The target is the molybdenum-pterin-binding protein MopA from Thermodesulfobacteriota.

Target sequence: MSNKKFDMSGKLFIHMEDGKPLDFESIDLLEQVGIHGSIARTAREIGISYPKVWHTIDYLNRLSEKPLVVKSAGGRGGGGGTTLTEEGRKFLKRYRSIQRTHMRFIRQMEDRFFMK

Starting binder: GRKVRIQFDLDIIVYDPDEPEPRRIKVRFTMVVDEDELEEDVEEFLAKMLEYFDEIYDLDDDEVVEITINNN

Predicted complex (target, then binder):
Amino acid sequence: MSNKKFDMSGKLFIHMEDGKPLDFESIDLLEQVGIHGSIARTAREIGISYPKVWHTIDYLNRLSEKPLVVKSAGGRGGGGGTTLTEEGRKFLKRYRSIQRTHMRFIRQMEDRFFMK
Amino acid sequence: GRKVRIQFDLDIIVYDPDEPEPRRIKVRFTMVVDEDELEEDVEEFLAKMLEYFDEIYDLDDDEVVEITINNN
């Protein structure tokens, strides 16, 4: 057995044809918008600026040929809301599946090559 | 279908008790896939990275080594 010690970090990026990388932090924001039903509420709950959340969602919508979220005017309580579309739910499912595969791989590497 | 590029940046620090300084190994793996097959191809991409992993320990200290994985 090797008496060497290792530190490892790995990061997975998915680059669309338009060149910008898609990371799981952006996927996290989309999921939170779906949970809170509001970009503004998401920004407050997470402690991130409203423009940052808005631009992230807008970017994800442009990556997808169909809207991932839709605004609902006059939602519950009379204020506007934001909900995931069916395409938004499929998008989340796809990238969460990829995230799980990535995390499983990291675990495999730790078990196989780093021995603790 | 739309093409997507999968990229994985791997950063390893090797602490060898027989050496005065740790070694730093940086590798970038890429593979181009069709978006329709992204989930399956990520799994294959990561599996193929494991085939290169034993070779990674033999690399000299490089800032970045790029390896393109083909979907064959």

All structures and binding effects described here are computed rather than measured.

## Mutant 1

Is the D16A, P17F mutant a stronger binder than the starting design? No, it is predicted to bind about as well, so the start remains the running best. These binder loop positions give up a salt bridge to target K4 and packing against target N3, which suggests that both contacts are dispensable.

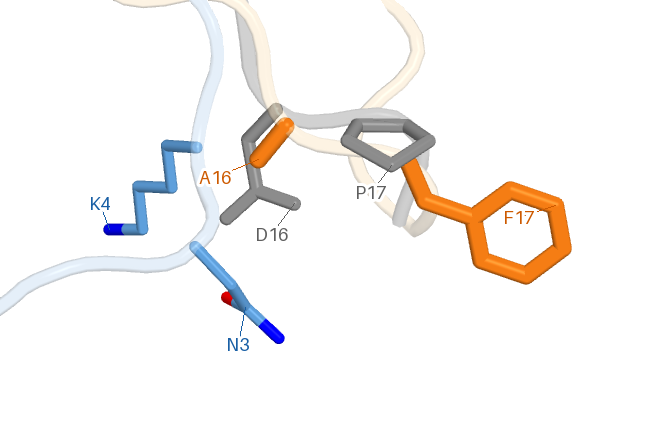
P17F and D16A near target N3 and K4, with old side chains gray, new ones orange and target residues blue. Dashes in these pictures mark polar contacts in a single prediction; the description keeps to bonds found in a majority of the models.

## Mutant 2

How should K3E, L38F, E39D and E43Q rank against the running best? Far below it in predicted binding. In the binder's helix, L38 nestles against target I14, Y95 and I98, whereas the bulkier F38 meets R94 and I98. The shorter D39 still hydrogen-bonds to target S97 but stops packing. Binder positions 3 and 43 only graze the target, so a poorer fit at 38 and 39 is the likelier cause.

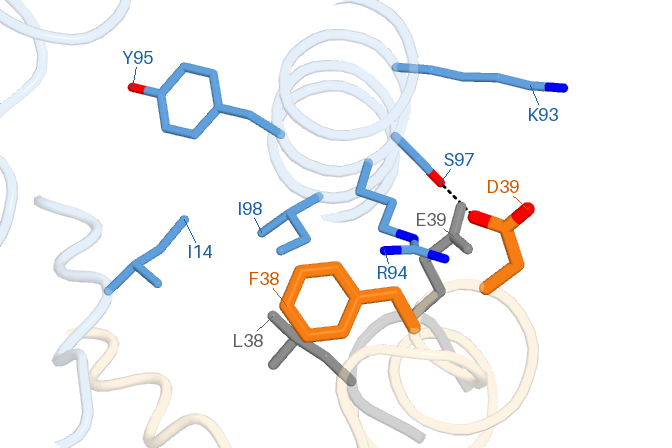
L38F and E39D with target I14, R94, Y95, S97 and I98.

## Mutant 3

How do M49A and F53E change affinity? They probably raise it, and this mutant becomes the running best. Binder A49 still touches target F105. Further along the helix, position 53 trades hydrophobic packing on target M109 and F113 for salt bridges to R112 and K116. Glutamate suits those positive neighbours, though either swap could account for the gain.

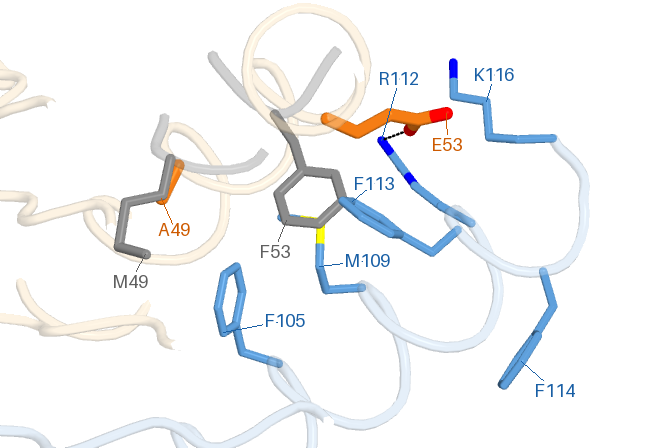
F53E and M49A with target F105, M109, R112, F113 and K116.

## Mutant 4

Should R2E, F8H, I13Y and Y57S bind worse than the running best? No, the prediction is about the same, and the swaps are not kept. On the binder's first strand, H8 retains most of the phenylalanine's packing and adds a hydrogen bond to target H102, while Y13 preserves backbone pairing with target D7. Binder E2 loses its hold, and S57 lets go of target K4 and F6. Gains and losses may cancel.

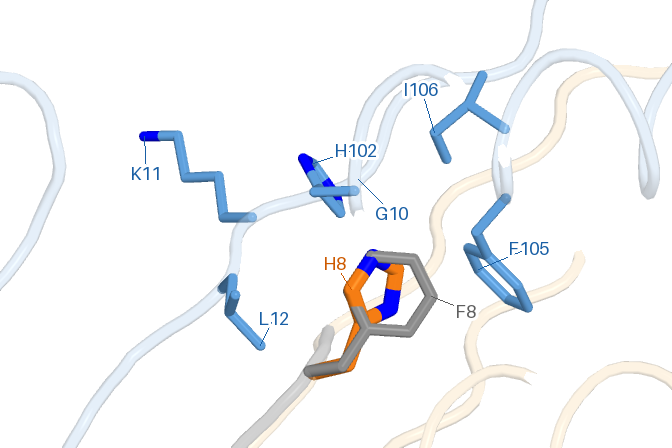
F8H with target G10, K11, L12, H102, F105 and I106.

## Mutant 5

Would L10V, I13M, Y15R and E43Y be expected to raise or lower binding? Lower it, most likely. Binder Y15 lies against target K5, F6 and D7 and hydrogen-bonds to D7, but R15 keeps only the strand's backbone pairing. Binder V10 shifts from target M8 to M109, M13 pairs as before, and Y43 adds contact with target F105. Losing the tyrosine is a plausible, unisolated cause.

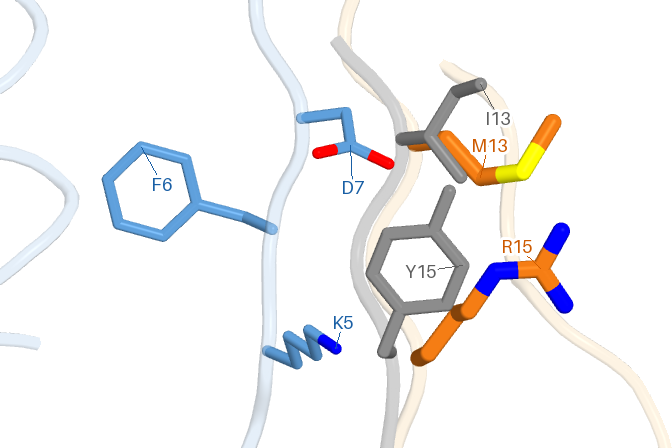
Y15R and I13M with target K5, F6 and D7.

## Mutant 6

What do R2L and D9Q do to recognition of the target? It is predicted to suffer. Binder L2 loses the loop's contacts with target M16 and L63, while Q9 keeps its backbone bond to target K11 but no longer packs on F13. Mutant 4 lost the same position 2 contacts without an overall penalty, so suspicion leans toward D9Q.

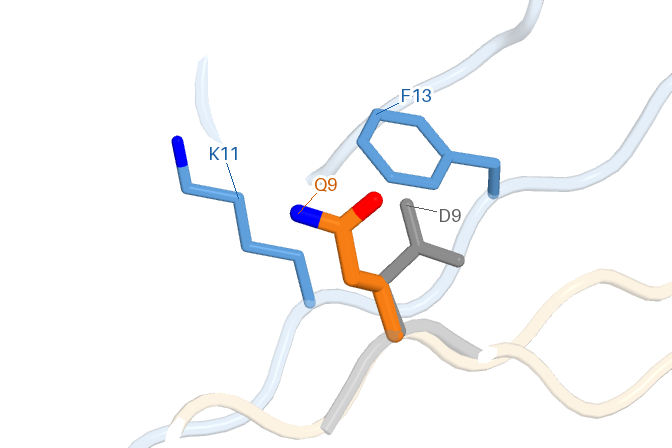
D9Q with target K11 and F13.

## Mutant 7

Is the L10A, I56V mutant a stronger binder? No, it is predicted to be weaker. Binder A10 still touches target M8, with much less side chain, and V56 in the helix no longer reaches target F113. Both swaps trim hydrophobic surface, probably leaving the interface less well filled.

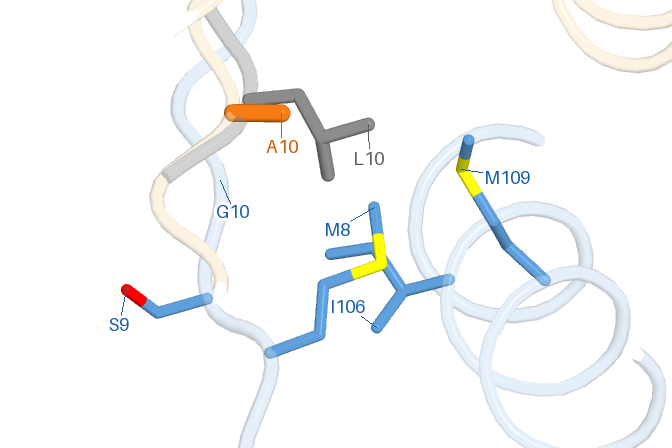
L10A with target M8, G10, I106 and M109.

## Mutant 8

Where do E39T and A49V rank against the running best? Level with it in predicted binding, so neither is carried forward. Binder T39 only brushes target R94, S97 and I98, which the glutamate engaged, and V49 rests on target F105 as alanine did. The glutamate's contacts appear not to be essential.

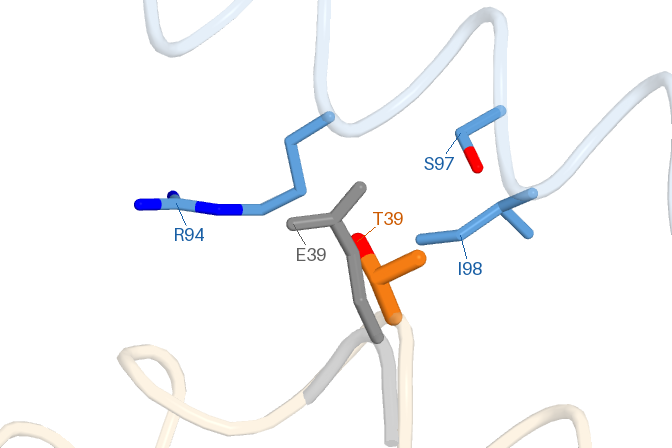
E39T with target R94, S97 and I98.

## Mutant 9

How do Y15F, L38Q, L46Q and I56R change affinity? They probably lower it greatly. The complex cannot be modelled reliably, so the new contacts are unknown. Y15F removes the hydroxyl available to target D7. The other swaps put polar or charged groups where the binder's helix meets target I14, Y95, I98, F105 and F113, plausibly spoiling a hydrophobic face.

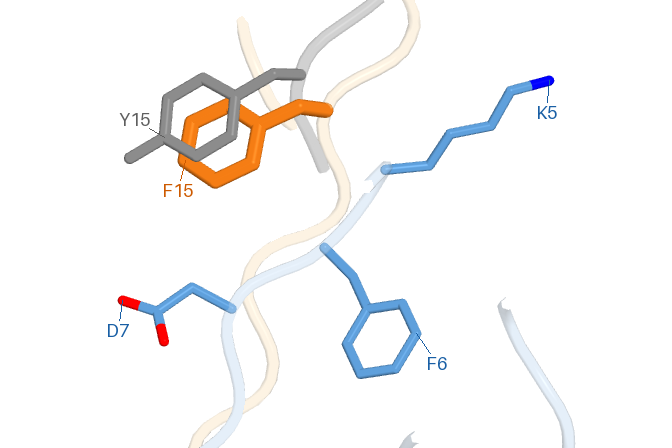
Y15F with target K5, F6 and D7.

## Mutant 10

Should F8T, R24H, V32E and D60S bind worse than the running best? No, they are predicted to bind better, and all four pass into the new running best. Binder T8 exchanges the ring's broad packing for hydrogen bonds to target H102 and the backbone of K11. Binder L10 leaves target M8 for F105, and I56 gains target M109. The other swapped positions make no lasting target contact, so F8T is the likeliest contributor, though it is not tested alone.

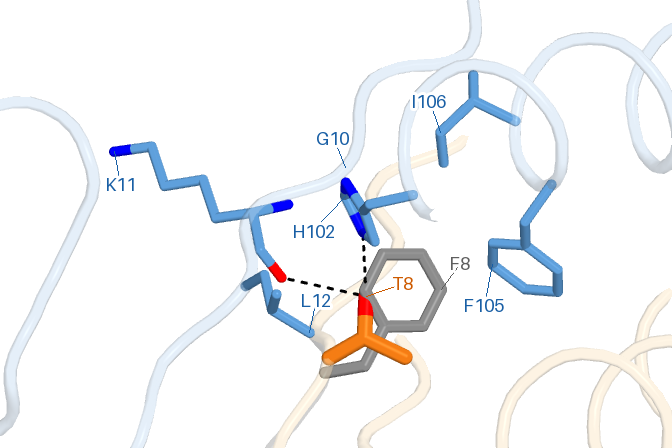
F8T with target G10, K11, L12, H102, F105 and I106.

## Mutant 11

Would I13F, D16Y, E35R and A49Y be expected to raise or lower binding? Lower it, most likely. Binder loop positions 16 and 35 lose their salt bridges to target K4 and R94, although R35 finds hydrogen bonds to target L63 and R94. Binder F13 pairs as before, and Y49 extends to target M109, which I56 no longer touches. Poorer charge matching or crowding could be responsible.

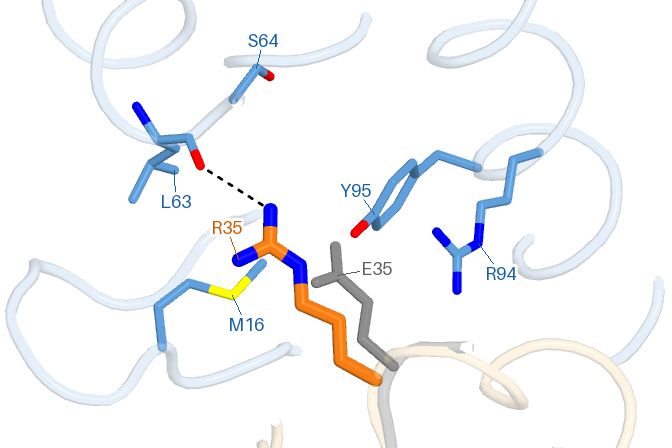
E35R with target M16, L63, R94 and Y95.

## Mutant 12

What effect do K3V and L50N have on recognition? It looks essentially the same in the prediction, and the running best stands. Binder position 3 hardly meets the target either way. In the helix, N50 keeps target F105 and R112 but drops Q108 and M109, so this site seems to tolerate a polar residue.

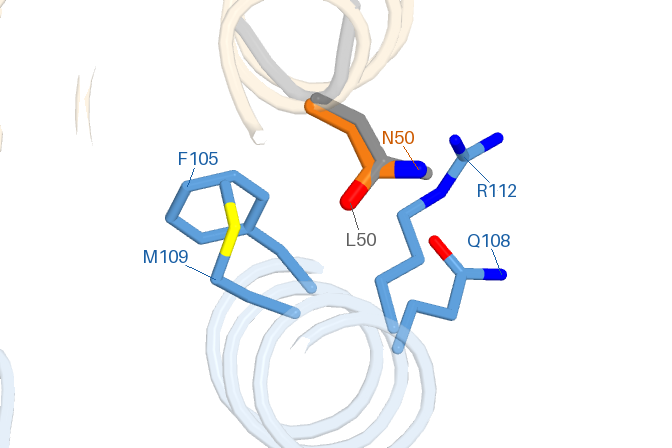
L50N with target F105, Q108, M109 and R112.

## Mutant 13

Is the T8I, Y15K, E39L, E53M mutant a stronger binder? No, it is predicted to be far weaker. Binder I8 packs on target L12 but cannot make threonine's side-chain hydrogen bonds, and K15 loses target F6 and D7. Binder L39 and M53 offer hydrophobic packing in place of salt bridges to target R94, R112 and K116. With so many polar contacts gone together, no single swap can be blamed.

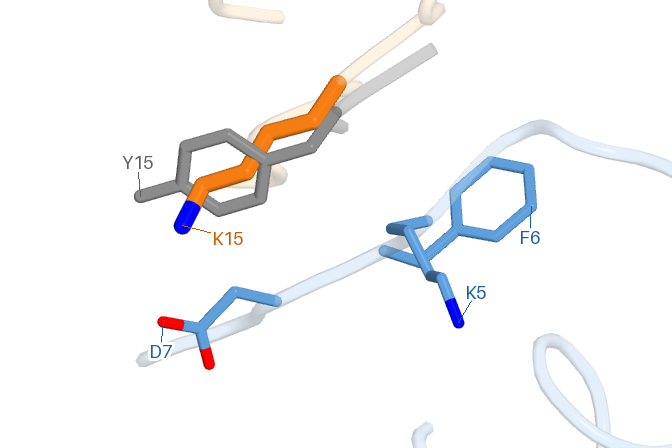
Y15K with target K5, F6 and D7.

## Mutant 14

How should Q7E, A49M, E53F and V64I rank against the running best? Below it in predicted binding. Binder E7 keeps its contacts with target F13 and H15, and position 64 stays off the interface. Binder M49 moves from target F105 to M109, and F53 abandons the salt bridges for M109 and F113. Binder T8 also loses both hydrogen bonds. Reversing the swaps of mutant 3 probably explains much of the decline.

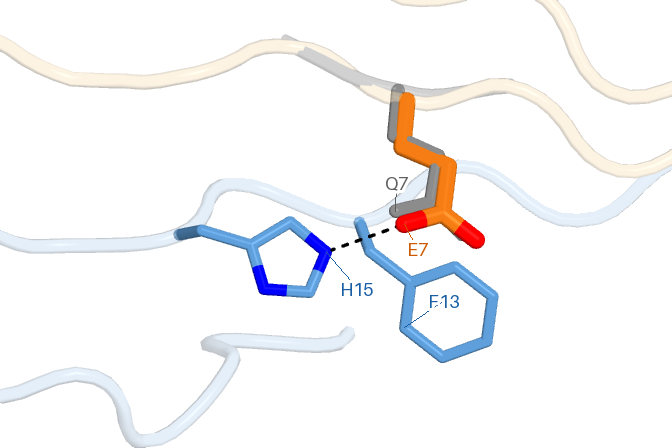
Q7E with target F13 and H15.

## Mutant 15

How do I6L and E53Y change affinity? They probably leave it unchanged, and are not kept. Binder L6 gains packing against target I14. Binder Y53 forms no salt bridges, yet it stays against target R112 and K116, adding a backbone-mediated hydrogen bond to K116 and contact with M109. Engaging that basic pair may matter more than charge itself, unless L6 is masking a loss.

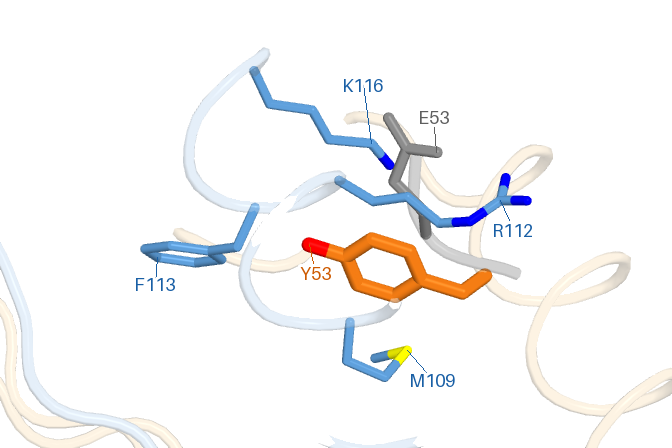
E53Y with target M109, R112, F113 and K116.

## Mutant 16

Should R5E and L50M bind worse than the running best? No, they are expected to bind about the same, so it stays in place. Binder E5 stops packing on target H15 but keeps the backbone pairing, which needs no particular side chain. Binder M50 covers target F105, Q108, M109 and R112 much as leucine does.

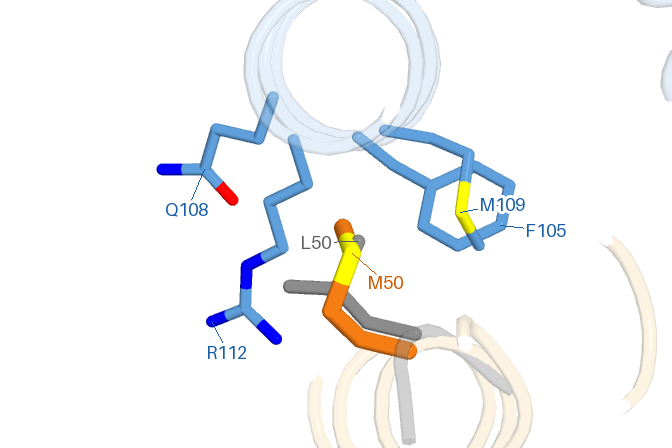
L50M with target F105, Q108, M109 and R112.

## What the target wants

The best design overall is mutant 10, which carries F8T, R24H, V32E, M49A, F53E and D60S and is predicted to bind far better than the start.

Final binder: GRKVRIQTDLDIIVYDPDEPEPRHIKVRFTMEVDEDELEEDVEEFLAKALEYEDEIYDLSDDEVVEITINNN

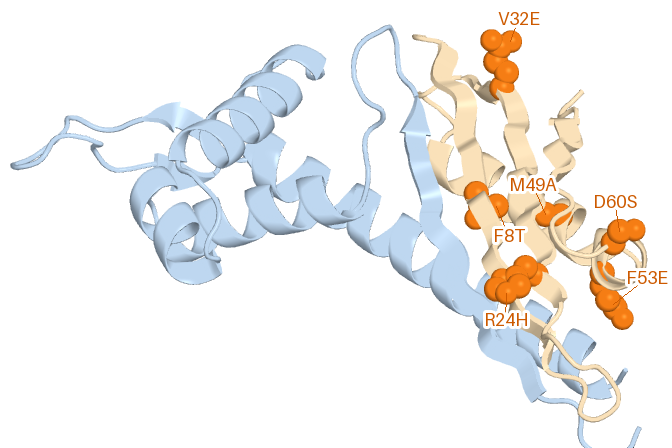
The final complex, with the target pale blue, the binder pale orange and side chains that differ from the start as orange spheres.

The predictions favor a binder strand, positions 5 to 15, paired backbone to backbone with target K5 to H15. Along it they favor a small hydrogen-bonding threonine at 8 facing target H102, aspartate at 9, leucine at 10, and tyrosine at 15 against target D7.

On the binder's helix, they favor aliphatic side chains: L38 against target I14, Y95 and I98, L46 against H102 and F105, and I56 against M109 and F113. Binder position 49 does best when small, while 50 accepts asparagine or methionine. Glutamate at 53 complements target R112 and K116, with tyrosine a possible alternative, and the binder's E35 and E39 match target R94.

The predictions disfavor mutants that replace binder Y15 or L38, shrink L10 or I56, put polar groups across the helix's hydrophobic face, or combine bulk at 49 with a purely hydrophobic 53. Because every mutant combines swaps, these preferences remain inferences.